# Reworking a nanobody against a gammaproteobacterial phosphatase, swap by swap

Target phosphatase: MSARIEDSFNFRRVSPQLTTSGVVGAERLASLAEQGYRAVINLLPDSSEQAVAGEAQLVLQQGLTYHHLAVDFAQPSVADYERFCTLMDELGKARVHVHCAANYRVTAFYACYAKQRGLWSAEQAKAFIHDVWAPQGYPGWQAWFEALNEQVLIA

Starting nanobody (VHH): QVQLQESGGGLEQPGGSLRLSCATSGVILSDYNTGWYRQAPGKQRELVATFASDGSRYYADFVEGRFTISRDNAKNTVYLQMNGLRPEDTAVYYCHAELFDFRRDYAYPYWGQGTQVTVSS

The two are predicted to dock like this:
């Protein structure tokens, strides 16, 4: 039995087409096509000790697309968020896995996206983040939510 | 070595109060983001409240103003004052602390062993 993506750190199933997590690991990454995935978005910088060497190749050799959008945890930027939104819009109905180290960056990014696209209420977006972590404890994230006019999600 | 030790749980009647304490050691508490989580049997662990290193606070919606988190840096202790207890508050309550490790790009959470809160129906 191939390693299952569902066993990835802090895994969350958003919909049949979208899953999120922290660290996946090389074995699980190599089995994504068998599970019907078409794309990976990776928010984890290559400088992280948690980064998988050769992750892009592991994903691409399965015929999937790979999108590396490194997000600095201490100082997340609005520009990174805007790039994330463009990628999400472009991927549409494809089955996608989005990951970082602990599902912190990813839950913040997707919650804002889902709220801004009308997919989720503020209450749903807030709950999705806080099921995983509390961004209120990180000044860079407080500033990021403020810059996006999404402070309600961490109030 | 970071250690967290909860106390103050117990059996209470609806409408009653409990004060949970989390004694910490091995940390400068003001540098950490701290909080309380709870887990009822058969349910996922859920965030109750946080006290960020900068002093800001967050409460889950189900708290509805009934609980107050506080921090005493001199005693290295985090508290959760729980008022207006309801049977649905029955759970094991866990103290939590974390500091982000930029080299590992990961926040290592530290957890206490938990303290049981039971509210009679």

Numbering runs sequentially along each chain, with no antibody scheme applied. Every structure and binding outcome here was computed, and none was measured.

The binder's CDR3 lay across a patch built from target F73, A102, Y104 and Y138, with target E49 and R105 offering charged partners. CDR1, CDR2 and framework L47 covered the stretch from target K126 to Q142. Each step was compared with the parent, meaning the best design up to that point.

## Step 1: D105N

Carrying D105N, the binder was predicted to bind about as well as the parent. The CDR3 aspartate had formed a salt bridge with target R105 and rested against target L44 and S48. Asparagine hydrogen-bonded to target R105, D72 and the F73 backbone, which may have offset the lost charge. The swap was not kept.

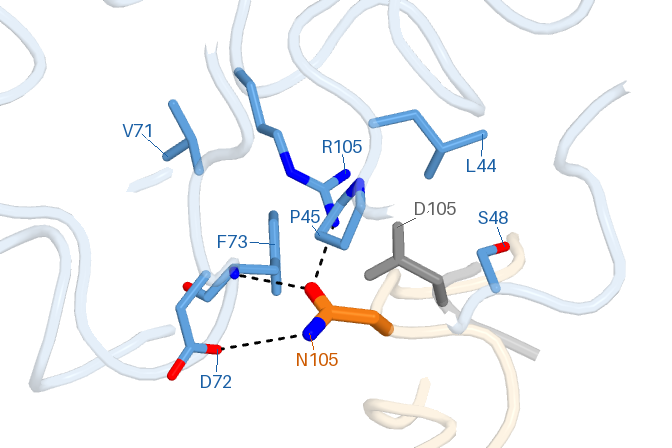
D105N near target S48, D72, F73 and R105, with the old side chain gray, the new one orange and target residues blue. Dashes in these pictures mark polar contacts in a single prediction; the description keeps to bonds found in a majority of the models.

## Step 2: Y106W

Upon Y106W, the complex was predicted to form about as readily. In CDR3, tyrosine had touched target F9 and A102. The larger indole kept F9 and exchanged A102 for target V23 and Q50, apparently an even trade, so the parent stayed.

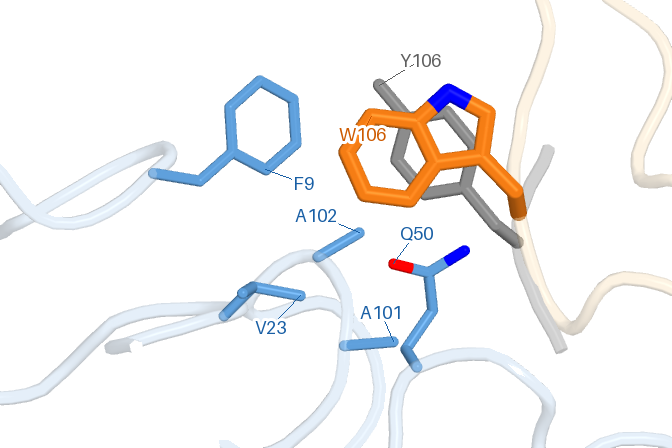
Y106W among target F9, V23, Q50 and A102.

## Step 3: Y58F

Incorporating Y58F left predicted affinity essentially unaltered. Both rings at this CDR2 position lay against target K126, H130 and Q136, suggesting that the hydroxyl contributed little. Tyrosine was retained.

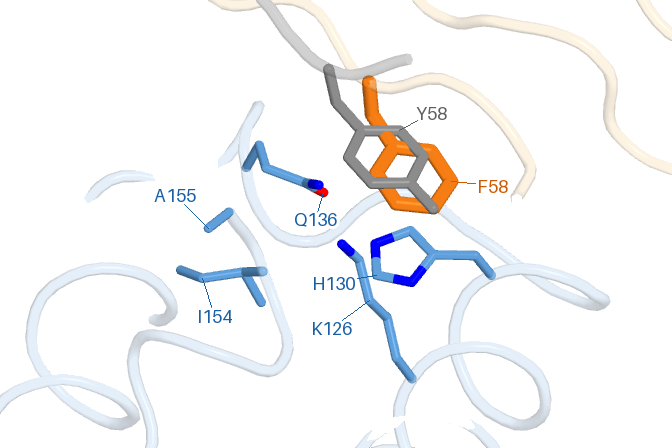
Y58F beside target K126, H130 and Q136.

## Step 4: Y58K

With Y58K in place, modelled engagement of the target was worse, and the swap was dropped. The variant could not be placed reliably. Lysine plausibly suffered from giving up the flat ring and bringing a positive charge near target K126.

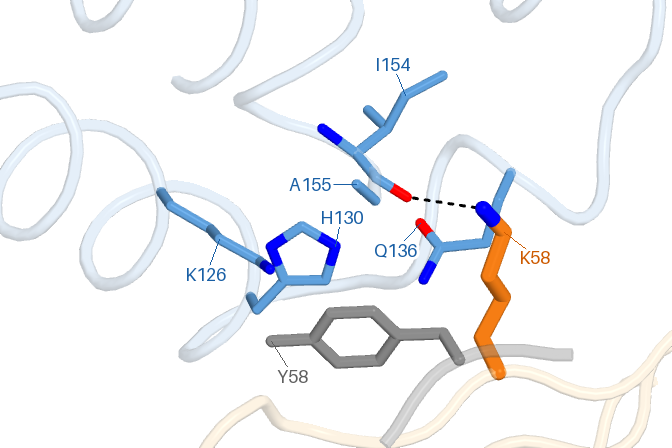
Y58K with target K126, H130 and Q136.

## Step 5: Y58N+F100V

Carrying Y58N+F100V, the binder was impaired in predicted binding, so neither swap was kept. The pair removed one ring from target K126, H130 and Q136 and another, in CDR3, from target F73. No dependable pose emerged. Lost aromatic packing seemed the likely cause, but either swap could have been responsible.

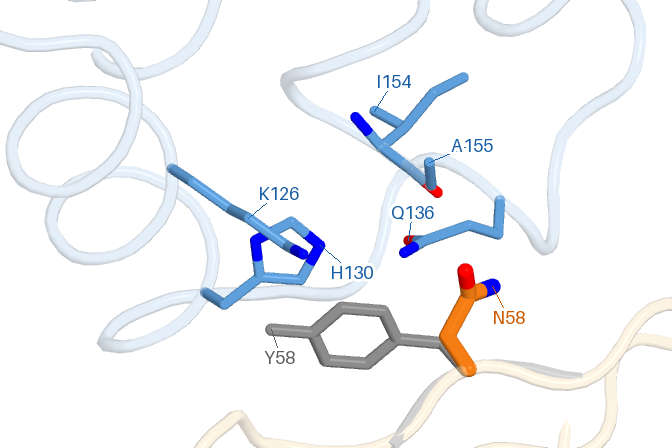
Y58N laid onto the parent's pose, near target K126, H130 and Q136.

## Step 6: A52S

Upon A52S, the modelled complex formed about as readily as before. The CDR2 alanine had sat against target G137, which serine only grazed. The added hydroxyl seemed to offer nothing useful, and alanine stayed.

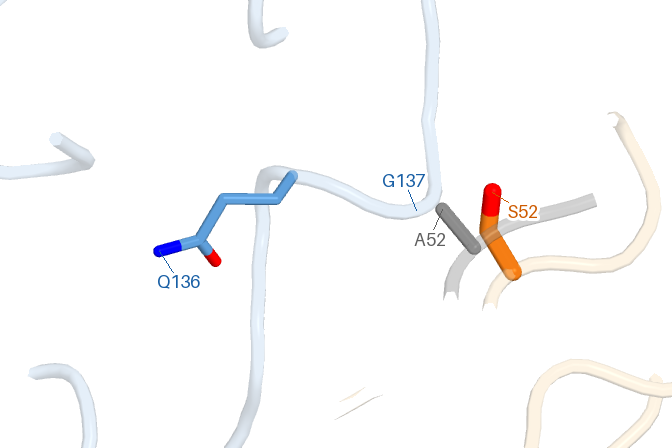
A52S next to target Q136 and G137.

## Step 7: A107V

Incorporating A107V did not appreciably alter computed affinity. Valine leaned on target Y104 just as the CDR3 alanine had, while binder Y106 lost its contact with target A102. This modest increase in bulk was not carried forward.

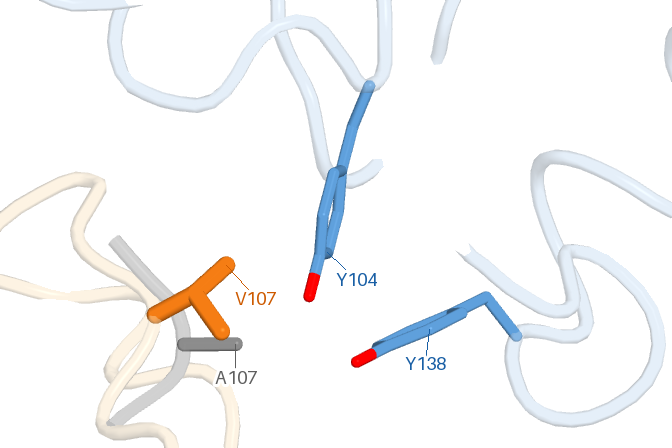
A107V beside target Y104 and Y138.

## Step 8: E98T+Y106A

With E98T+Y106A in place, the target was predicted to be engaged about as well as by the parent. In CDR3, E98 had hydrogen-bonded to target Y104 and Y138, whereas threonine scarcely reached the former. Binder A106 touched target Q50 in place of the tyrosine's partners, F9 and A102.

The pose shifted, bringing binder F102 onto target F73 and Y138 and binder L47 onto target D131, while some other contacts lapsed. That rearrangement may have compensated for the shorter side chains. The parent was retained.

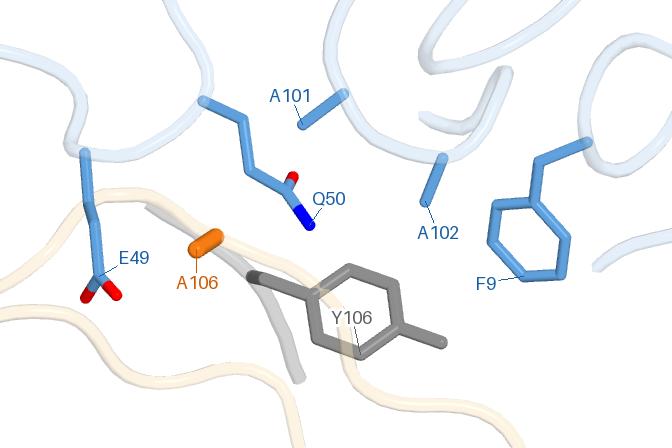
Y106A near target F9, Q50 and A102.

## Step 9: D105P

Carrying D105P, the binder was predicted to bind less well, and the swap was discarded. Its placement was uncertain, but proline could not reproduce the salt bridge to target R105 and may also have strained the CDR3 backbone.

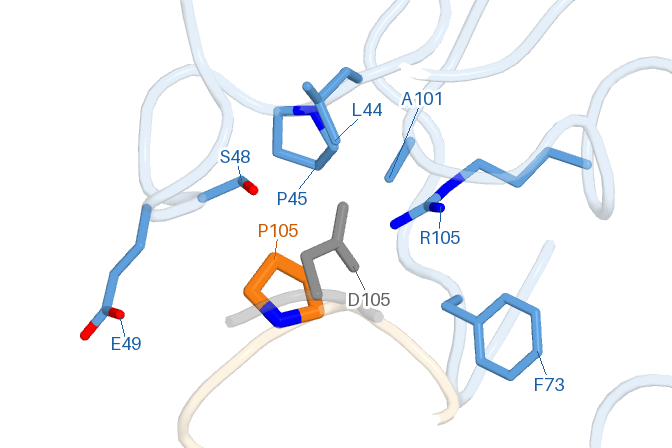
D105P laid onto the parent's pose, near target L44, S48 and R105.

## Step 10: E98V

Upon E98V, the complex was expected to form less readily, so glutamate stayed. There was no reliable pose to inspect, though valine's side chain cannot hydrogen-bond to target Y104 or Y138. Similarly sized threonine had been tolerated, hinting that polarity mattered, but Y106A had accompanied it and clouded the comparison.

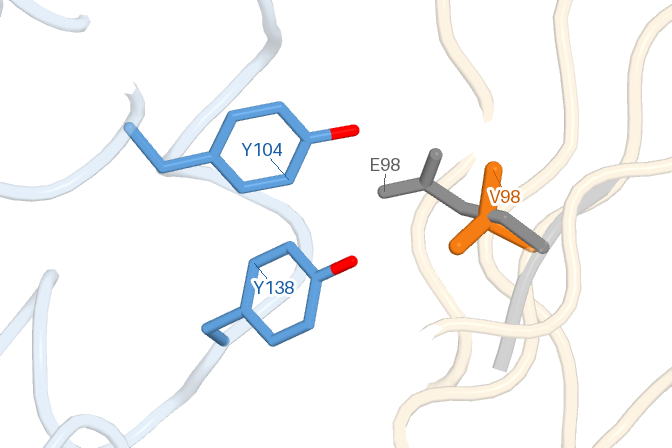
E98V laid onto the parent's pose, beside target Y104 and Y138.

## Step 11: E98M+R104Y

Incorporating E98M+R104Y reduced predicted affinity, and the pair was set aside. These CDR3 swaps removed both the carboxylate that bonded to target Y104 and Y138 and the positive charge that paired with target E49. With two changes and no trustworthy pose, the loss could not be assigned to either.

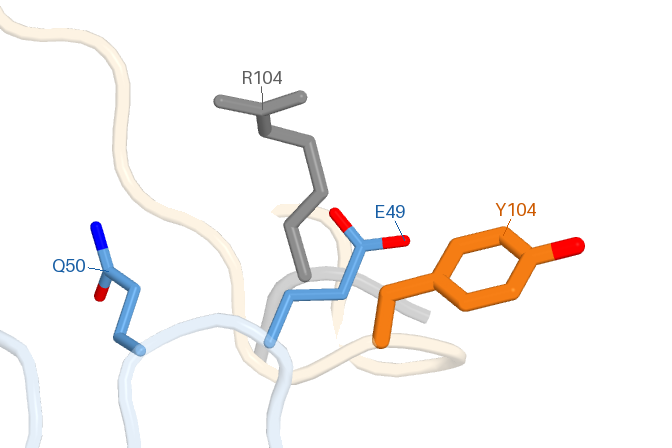
R104Y near target E49 and Q50.

## Step 12: D105I

With D105I in place, predicted engagement fell below the parent's, and the swap was dropped. The binding geometry was unresolved. Presumably a branched hydrocarbon was a poor partner for target R105, which aspartate had met with a complementary charge.

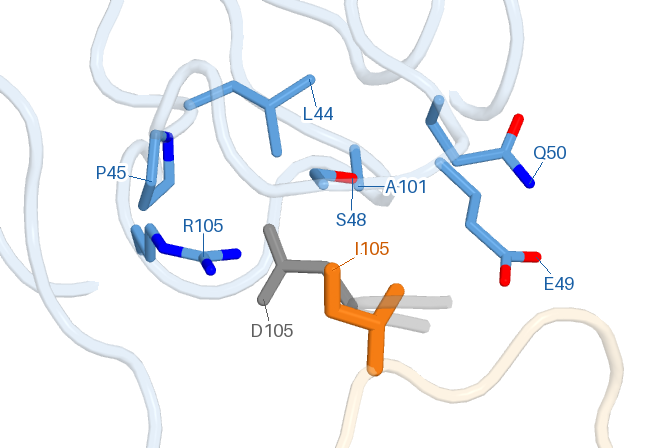
D105I laid onto the parent's pose, among target L44, S48 and R105.

## Step 13: D105T

Carrying D105T, the binder was impaired in modelled binding, and aspartate remained. Again no pose was convincing. A hydroxyl evidently did not suffice. Since only asparagine had been tolerated, the position seemed to need aspartate's shape and a polar tip able to reach target R105.

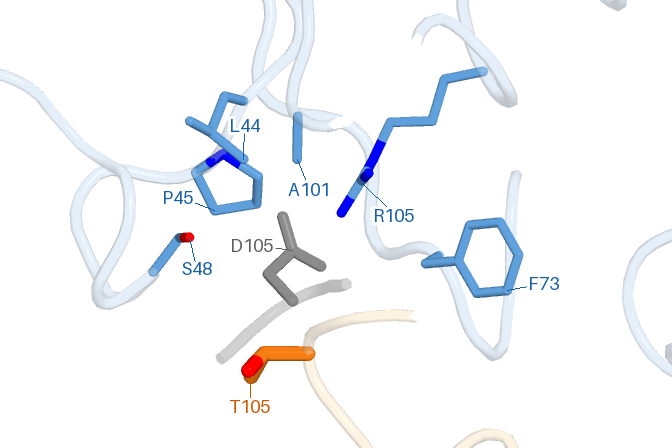
D105T laid onto the parent's pose, near target S48, F73 and R105.

## Step 14: A107L

Upon A107L, the complex was predicted to form far more readily, and this variant became the parent. Leucine rested on target Y104, as alanine and valine had, but its longer reach may have covered the ring better.

Neighbouring contacts also moved. Binder F102 gained target F73, binder L47 gained target A134, and the backbone of binder R104 switched its hydrogen bond from target S48 to the E49 backbone. Binder D105 and Y106 let go of target L44 and A102, respectively. Some of the benefit may therefore have come from CDR3 settling differently.

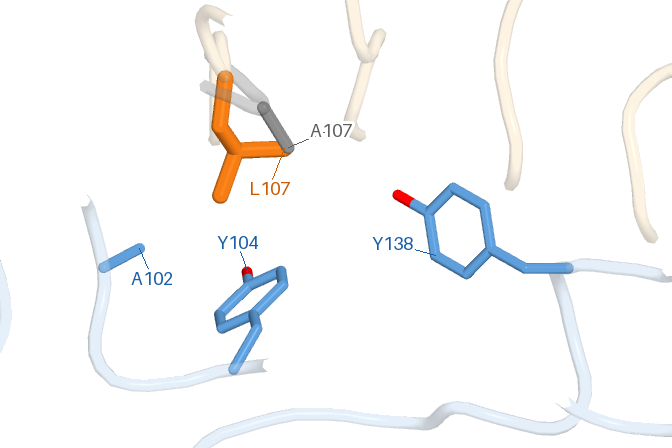
A107L with target A102, Y104 and Y138.

## Step 15: F100W+F102Y

Incorporating F100W+F102Y boosted predicted affinity greatly, and both CDR3 swaps joined A107L in the parent. Binder F100 had by now been touching target F73 and Y138. Tryptophan kept both and added target A102 and Y104, its broad indole spanning the largely aromatic patch.

Binder Y102 held the same partners as phenylalanine, target F73 and A74. Elsewhere, binder Y58 regained target K126 and binder D105 hydrogen-bonded to target S48, while binder L47 left target A134. Wider aromatic packing was a plausible explanation, but neither swap was tried alone.

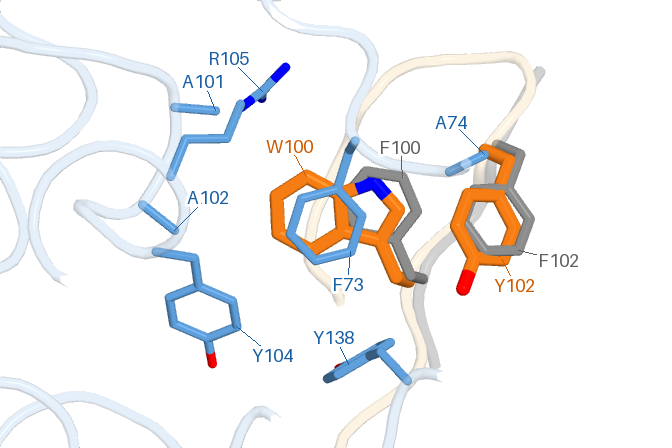
F100W+F102Y among target F73, A74, A102, Y104 and Y138.

## Step 16: S56I

With S56I in place, the target was predicted to be engaged better than by the parent, and the swap was carried forward. The CDR2 serine had only brushed target Q136, and isoleucine made similarly glancing contact with target Q136 and Q142. These contacts did not explain the gain.

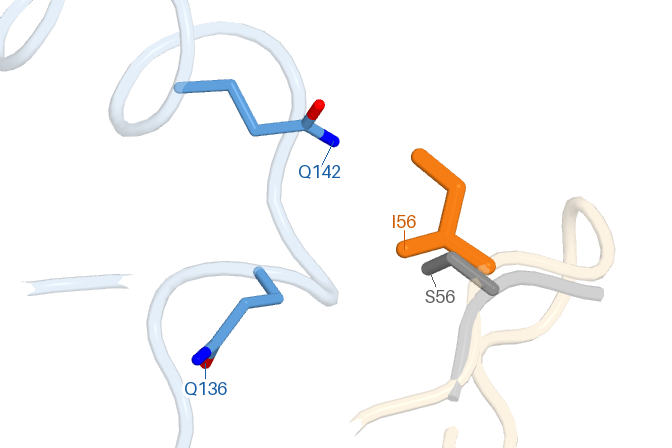
S56I near target Q136 and Q142.

## Step 17: W100D

Carrying W100D, the binder was severely impaired in predicted binding, so tryptophan stayed. The variant had no well-defined placement. Aspartate probably left the surface over target F73, A102, Y104 and Y138 uncovered while introducing a charge that was costly to bury.

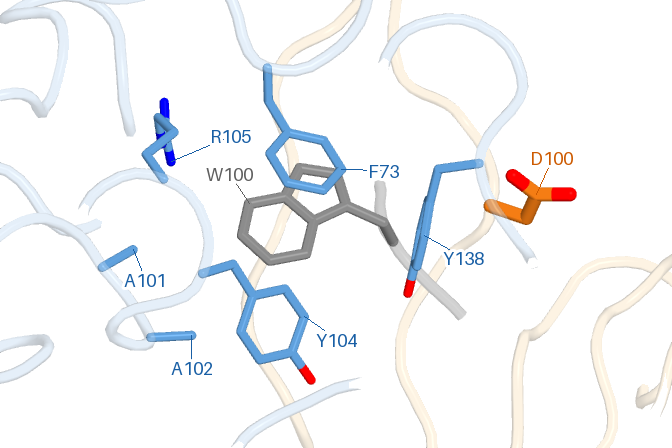
W100D with target F73, A102, Y104 and Y138.

## Step 18: Y58R+Y102N

Upon Y58R+Y102N, the complex was expected to form far less readily, and the pair was rejected. Binder Y58 had contacted target K126, H130, Q136 and A155, of which arginine kept only Q136. Asparagine hardly reached target F73 and A74, where binder Y102 had rested. Packing thinned at both sites, so neither swap could be blamed alone.

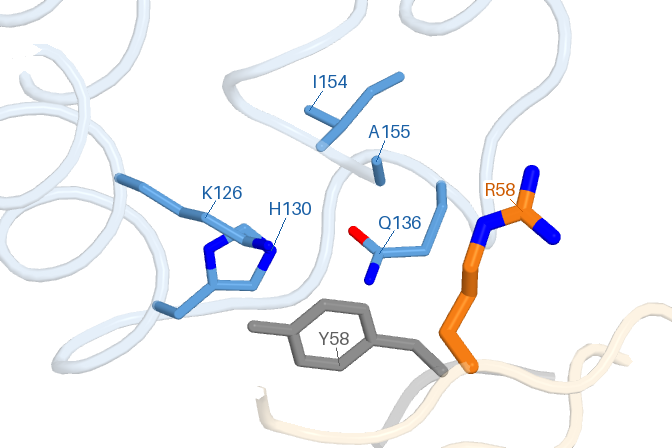
Y58R beside target K126, H130, Q136 and A155.

## A107L+F100W+F102Y+S56I and what this target wants

The best design carried these four swaps and was predicted to bind far better than the starting nanobody, with a confidently modelled interface.

Final sequence: QVQLQESGGGLEQPGGSLRLSCATSGVILSDYNTGWYRQAPGKQRELVATFASDGIRYYADFVEGRFTISRDNAKNTVYLQMNGLRPEDTAVYYCHAELWDYRRDYLYPYWGQGTQVTVSS

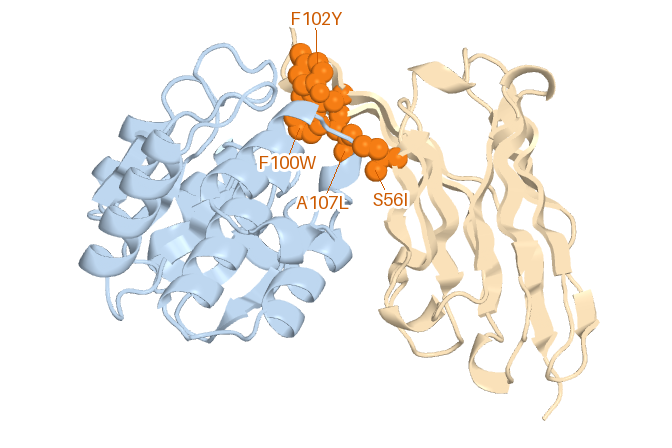
The whole final complex, with the target pale blue, the binder pale orange and the side chains that differ from the start as orange spheres.

The predictions favored large hydrophobic side chains over target F73, Y104 and Y138. On the binder, that meant leucine at 107, where valine added nothing, and tryptophan at 100 paired with tyrosine at 102. In CDR2 they favored a ring at 58, against target K126, H130 and Q136, and isoleucine at 56 for reasons that remained unclear.

Around that core, the favored design kept its polar pairings: binder E98 with target Y104 and Y138, binder D105 with target R105, and binder R104 with target E49. Asparagine was an acceptable substitute at binder 105 in the starting design. Binder N33 also bonded to the backbone of target G137, and binder D61 paired with target K126, though neither position was varied.

The predictions argued against giving the binder aspartate at 100, lysine at 58, valine at 98, or proline, isoleucine or threonine at 105. They also disfavored removing the ring at 58 together with the one at 100 or 102.